# Substitutions in a minibinder against a DUF2325 domain

The target is a DUF2325 domain-containing protein from Nitrospinota. The site considered here comprises its N-terminal strand and the surrounding loops and helices.

Target sequence: MLIVSVAIVGGLDRLRRSYEKKCQDMGYQGKVFTKRIPKLADRMTGVSGIVIFTGTVAHPMVAEATRVARMCGIPLERSHSSSVSALKRCLEGFSESEVNA

Starting minibinder, 79 residues: QEIHVPLNIAILYRRYERGELSAAELRRRGRRYARRLARRHRGAPAGASATVDGRRYPAPEQAEEVARALEALVERLLQ

Predicted starting complex, target first:
């Protein structure tokens, strides 16, 4: 069985369950990181994709997630909006990403 | 059993499951991505790695290994 996990970096903490539910509805496991935590990079090295909500995220988290994506070859999408609809659009956009990983 | 793949490969596999992509095309796309991943690995800074199917492949020395691992993963998805 294929398990696909997505790290969601930033966004509104009160939307955590909504983000997780949207990922689940699309067949993914959502791992939501709305706050800085120690060793954030270690939590993301095995994920299948990363979404960064740039309008609602701490700067160090963006840098760390971007570094993980680059260093680990993980596809990454960015969105200024952190709505659940924006998340859906990001997740759909991975199929349109060039293989620049 | 958990299988971890890059999200773009996962999306292509789901198209295959829906009959929208042939196995041959999924293999071609997988090989293309594996070659690009190997190329990136060879040029990566110290400390870089990639994880395929739960195993870590340090860069740059395991560039060919990670590419083969990705191709093998695609074959497992097709079985």

All structures and effects on binding described here are computed predictions, not laboratory measurements. Each variant is built on the best design so far and compared with it. Substitutions are always in the binder, and target residues are identified as such.

## The binder's first strand and the entry to helix 1

With L7Q, predicted binding deteriorates relative to the starting design. The substitution puts a polar amide in place of a hydrophobic side chain in helix 1. Neither the start nor the variant can be placed reliably on the target, so a loss of nonpolar packing is only a possibility.

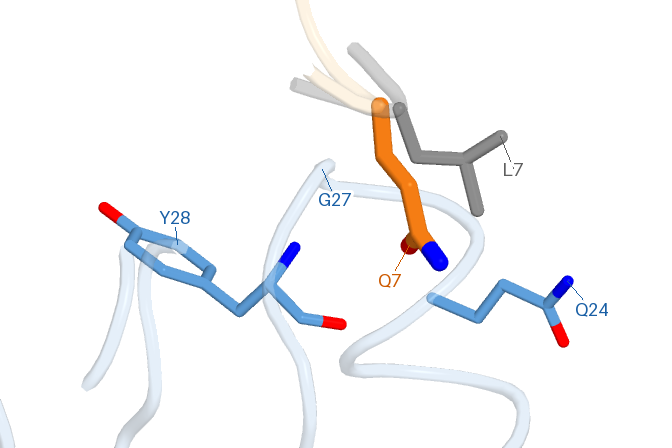
L7Q near target Q24, G27 and Y28, with the old side chain overlaid in gray, the new one in orange and target residues in blue. Dashes in these pictures mark polar contacts in a single prediction; the description keeps to bonds found in a majority of the models.

It would seem that P6S leaves predicted affinity lower. Serine may loosen the loop leading into helix 1, which proline restrains, but there is no dependable complex against which to check this.

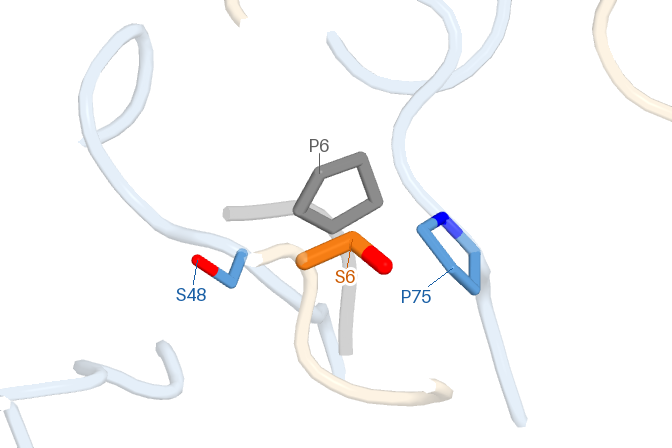
P6S beside target S48 and P75.

For V5H+G47E, the computed verdict is detrimental. One loop trades valine for a more polar ring, and another trades glycine for an acid. Docking remains uncertain, and the two effects cannot be separated.

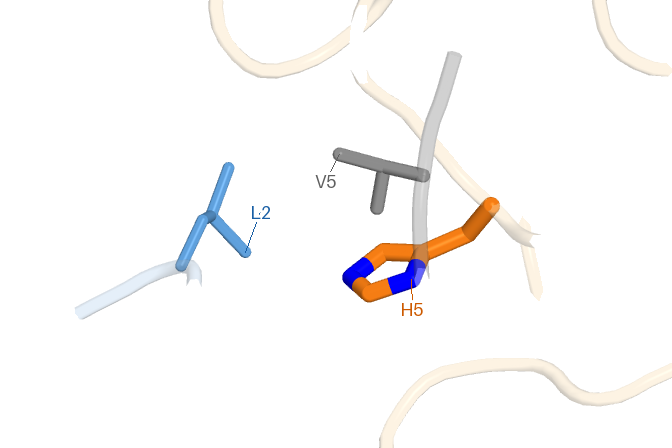
V5H beside target L2.

In terms of modelled binding, I3Y+P6S is a step backward. An aromatic ring enters strand 1 alongside the loop serine, again without a trustworthy placement. Because P6S is unfavorable alone, the tyrosine need not be responsible.

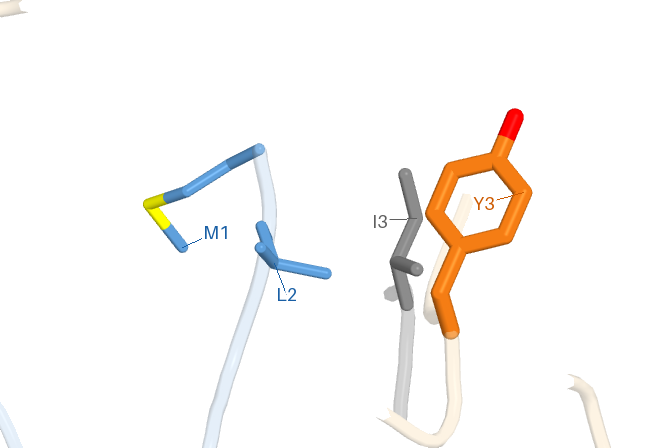
I3Y beside target M1 and L2.

I3A leaves the binder's predicted hold on the target about as it was. Shortening this strand side chain has no evident cost in a design whose docking is already unresolved, and I3 is kept.

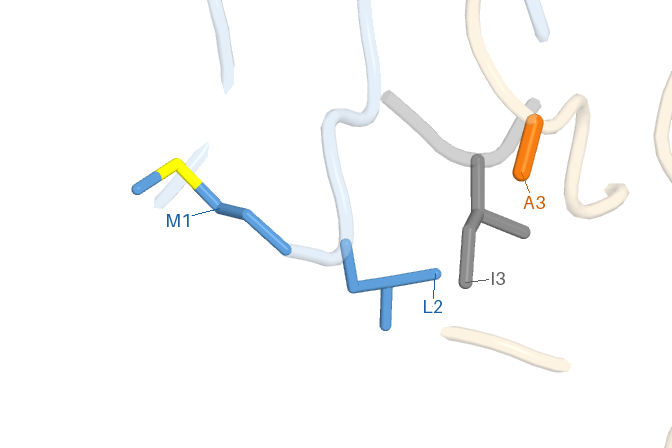
I3A beside target M1 and L2.

With E2S+V5S, computed binding is down. Strand 1 loses a charge and the following loop loses a hydrophobic side chain, but the complex is too uncertain to show which matters.

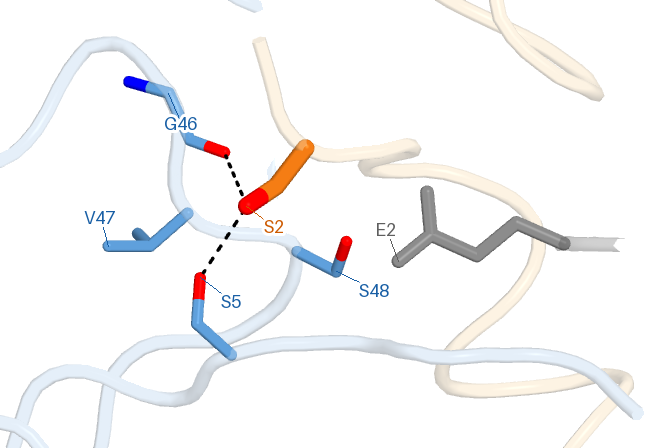
E2S in an overlay near target S5, G46, V47 and S48.

For L7Q+N8D, predicted binding deteriorates. The start of helix 1 becomes more polar and acidic, and no clear binding mode emerges. L7Q alone is also unfavorable, so the aspartate's effect is unknown. The starting design remains the best so far.

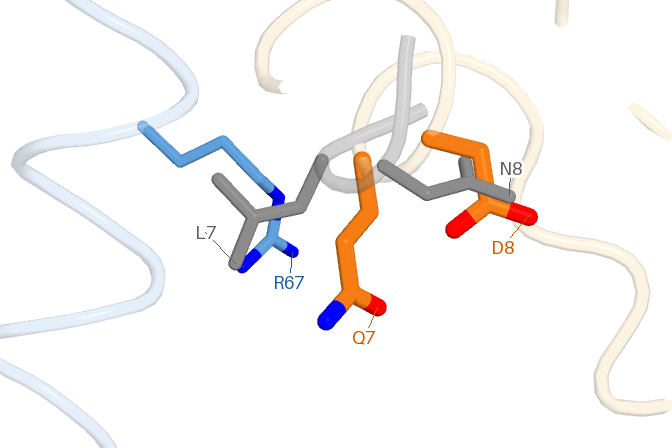
L7Q+N8D in an overlay near target R67.

## The binder's helices and adjoining segments

Y33N appears to leave predicted affinity far higher, and the variant becomes the best design so far. The binder now adopts a well-defined position, with N33 in helix 2 resting against target S95 and hydrogen bonding to its backbone. A compact amide plausibly suits this polar spot, in this arrangement, better than a bulky ring.

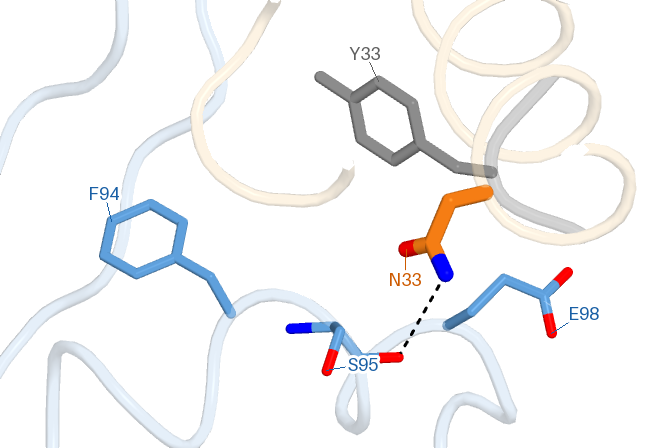
Y33N in an overlay near target F94, S95 and E98.

The computed verdict on H41F+A50V is strongly detrimental. Beforehand, H41 in helix 2 has no persistent partner on the target, and A50 in strand 2 only grazes target C72. With both made more hydrophobic, the defined placement is lost. These sparse contacts do not explain so large an effect.

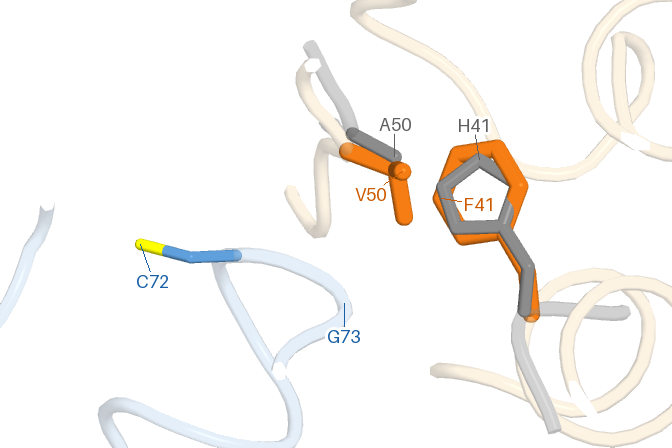
H41F+A50V laid onto the earlier pose, near target C72 and G73.

In terms of predicted binding, L7M is a large step backward. Like leucine, methionine lies against target V6, Y28, S48, G49 and F94 and keeps a main-chain hydrogen bond to target S48. The differences lie further along helix 1: binder R14 gains packing against target G27 and Y28, while binder N8, I11 and L12 lose target F94, E92 and S95, respectively. Weaker engagement of the target's C-terminal helix may account for the decline.

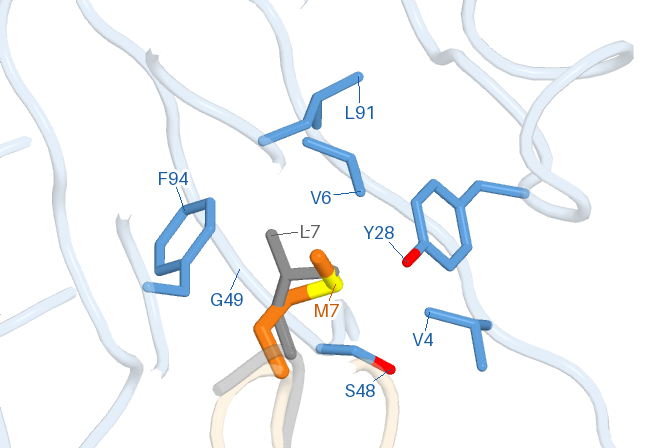
L7M among target V4, V6, Y28, S48, G49, L91 and F94.

L7M+H41F leaves the modelled hold looser than in the best design so far. The binder shifts, and M7 exchanges target V6 and G49 for V4 and P75, losing its hydrogen bond to target S48. Binder V5 gains a main-chain hydrogen bond to target I3, and binder N8 moves from target F94 to E98. Binder P6 and I11 part from target P75 and E92, while position 41 remains unengaged. The new contacts apparently do not offset the losses.

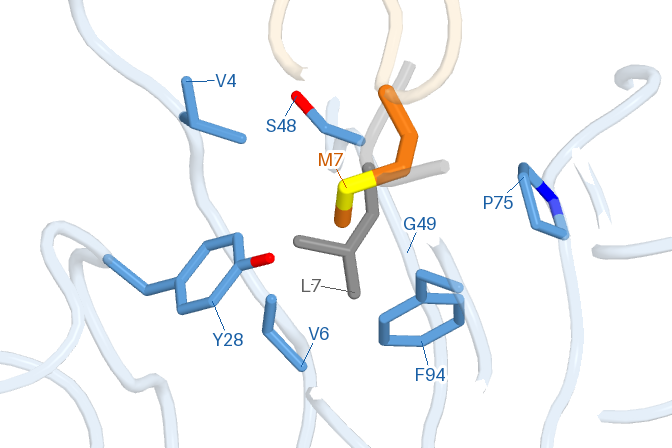
L7M among target V4, V6, Y28, S48, G49, P75 and F94.

With P6Y+R40W, predicted binding is sharply down. Binder P6 previously rests on target P75, and R40 in helix 2 lies near the similarly charged target R70. Removing that repulsion might be expected to help, yet the variant has no reliable placement. Either large ring could be hard to accommodate, or the loop may miss its proline.

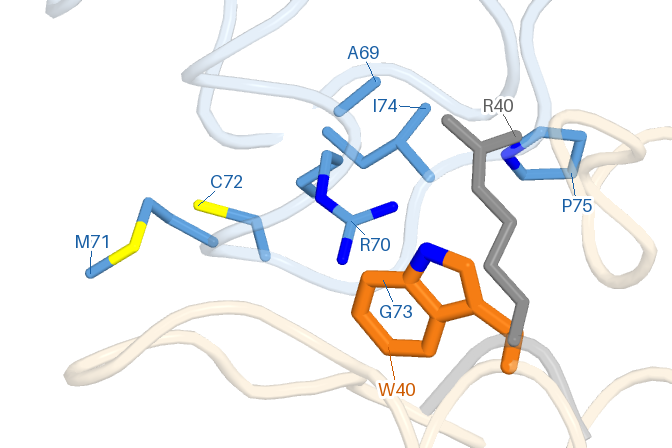
R40W laid onto the earlier pose, near target R70, M71, G73 and P75.

With L7M+N33Y, predicted binding improves, and both substitutions are carried forward. The restored tyrosine gives up asparagine's bond to target S95 and finds no lasting partner. The binder shifts, placing M7 against target V4, Y28, S48, P75 and F94, a largely nonpolar patch suited to a flexible thioether. Binder V5 pairs its backbone with target I3, and binder T51 meets target G46. Binder I3, P6 and N8 lose packing with target L2, P75 and F94, respectively.

Positions 7 and 33 thus appear coupled: methionine is strongly unfavorable with N33 but favorable with Y33. Releasing the S95 contact may let the shifted arrangement settle. The new M7 contacts cannot be the whole explanation, since L7M+H41F makes them too.

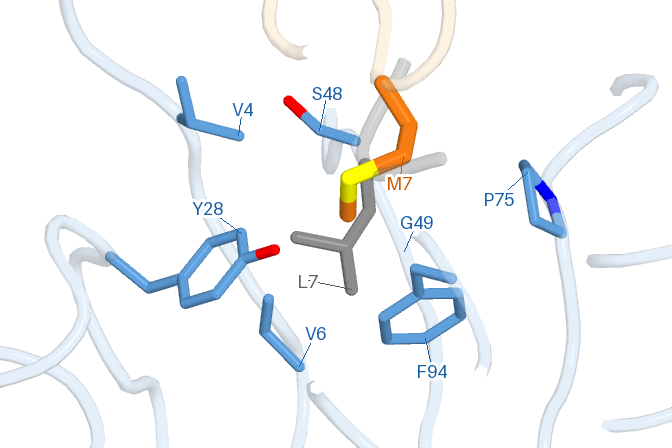
L7M among target V4, V6, Y28, S48, G49, P75 and F94.

## The binder's second strand and the interface rim

It would seem that H4I+G47W leaves computed affinity far lower. Position 4 in strand 1 still contacts target I3. In the loop, tryptophan lies against target R67 and M71, where glycine only brushes M71, but the main-chain hydrogen bond between binder S49 and target M71 disappears. The ring may pry the backbones apart, although neither substitution is tested alone.

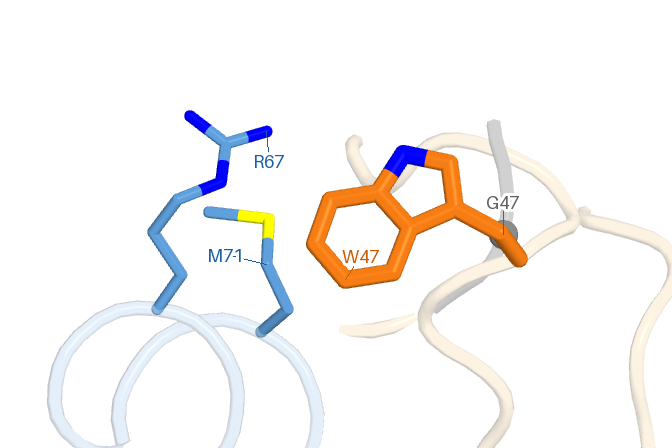
G47W in an overlay near target R67 and M71.

For S49V, the predicted verdict is detrimental. This strand 2 residue loses its backbone hydrogen bond to target M71 and makes only glancing contact with target C72. Binder R40 gains packing against target G73, apparently without compensating. Since the lost bond belongs to the main chain, the branched valine probably acts by altering how the strand sits.

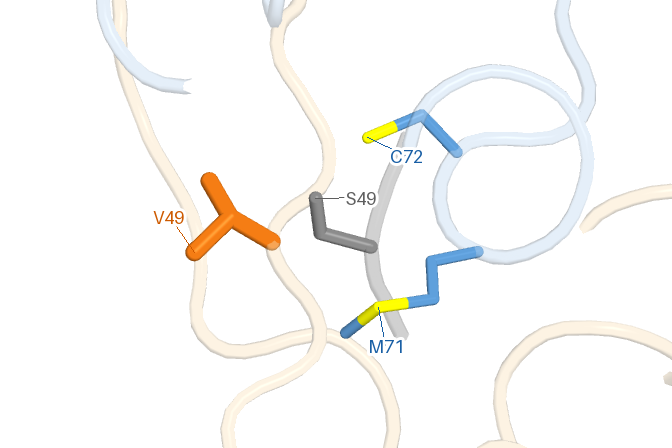
S49V beside target M71 and C72.

In modelled binding, R14M+A48Y is a step backward. Methionine cannot replace the hydrogen bond that R14, in helix 1, donates to the backbone of target G27, and it finds no regular contact. The loop tyrosine extends alanine's contact with target M71 to C72 and G73. The lost polar bond may outweigh the added packing, or the ring may itself fit poorly.

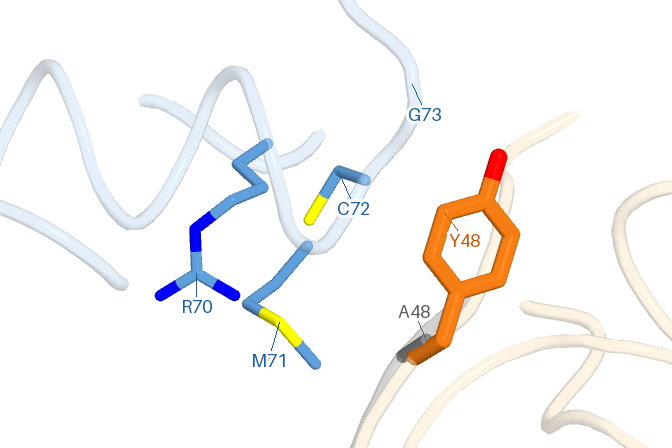
A48Y beside target R70, M71, C72 and G73.

P6D+A50V leaves the predicted hold tighter, and this variant becomes the best design so far. Position 6 only skims target S48 before and after, while position 50 loses its faint contact with target C72, so the contacts do not explain the gain. Aspartate often caps the start of a helix and valine favors strands, suggesting an effect on the binder's own fold. Neither can be credited separately, and A50V also occurs in the strongly unfavorable pair with H41F.

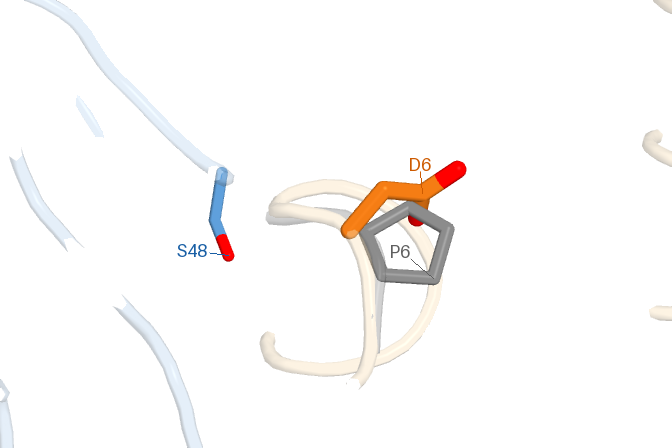
P6D beside target S48.

With H41F alone, predicted binding is down, and histidine is retained. Neither side chain engages the target consistently from this helix 2 position, so direct contacts offer no explanation.

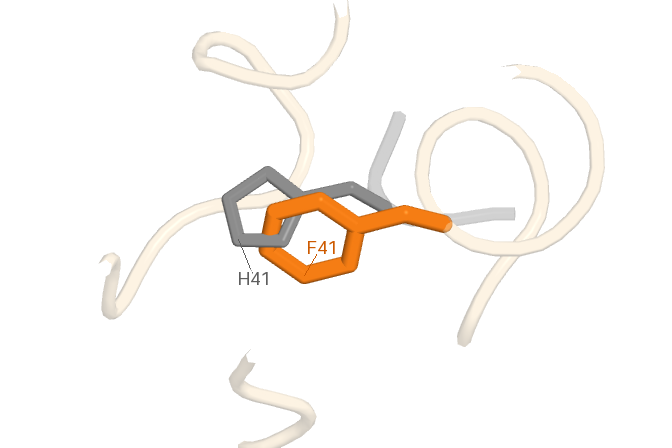
H41F, with no target residue close enough to be drawn.

## The assembled interface

The best design overall is the starting sequence with P6D+L7M+A50V, position 33 having returned to tyrosine. It ranks far above the start in predicted binding, and its interface is modelled with confidence.

Final sequence: QEIHVDMNIAILYRRYERGELSAAELRRRGRRYARRLARRHRGAPAGASVTVDGRRYPAPEQAEEVARALEALVERLLQ

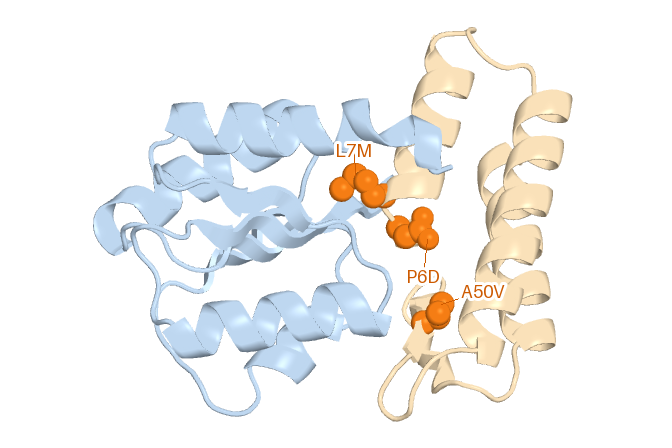
The final complex, with the target in pale blue, the binder in pale orange and side chains that differ from the start as orange spheres.

The predictions favor backbone pairing at two places. Binder Q1, I3 and V5 bond along the target's N-terminal strand at M1 and I3. Binder S49 bonds to target M71, supported by binder P45 and A48 against the same residue and T51 against target G46. Small side chains at binder positions 47 to 49 fare better than the bulkier ones tried, although only S49V is tested alone.

Helix 1 supplies the hydrophobic anchor, with methionine at position 7 against target V4, Y28, P75 and F94, preferred when position 33 is tyrosine. Nonpolar A10, I11 and L12 of the binder extend this packing. At the rim, arginines provide polar links: binder R14 and R36 reach the backbones of target G27 and N100, and binder R15 forms a salt bridge with target E98. Binder D6 and V50 are favored as a pair despite little direct contact.

The predictions disfavor glutamine at binder position 7, serine at 6, phenylalanine at 41 and M7 combined with N33. They also disfavor variants that gain side-chain packing near target M71 while giving up a hydrogen bond to the target's backbone.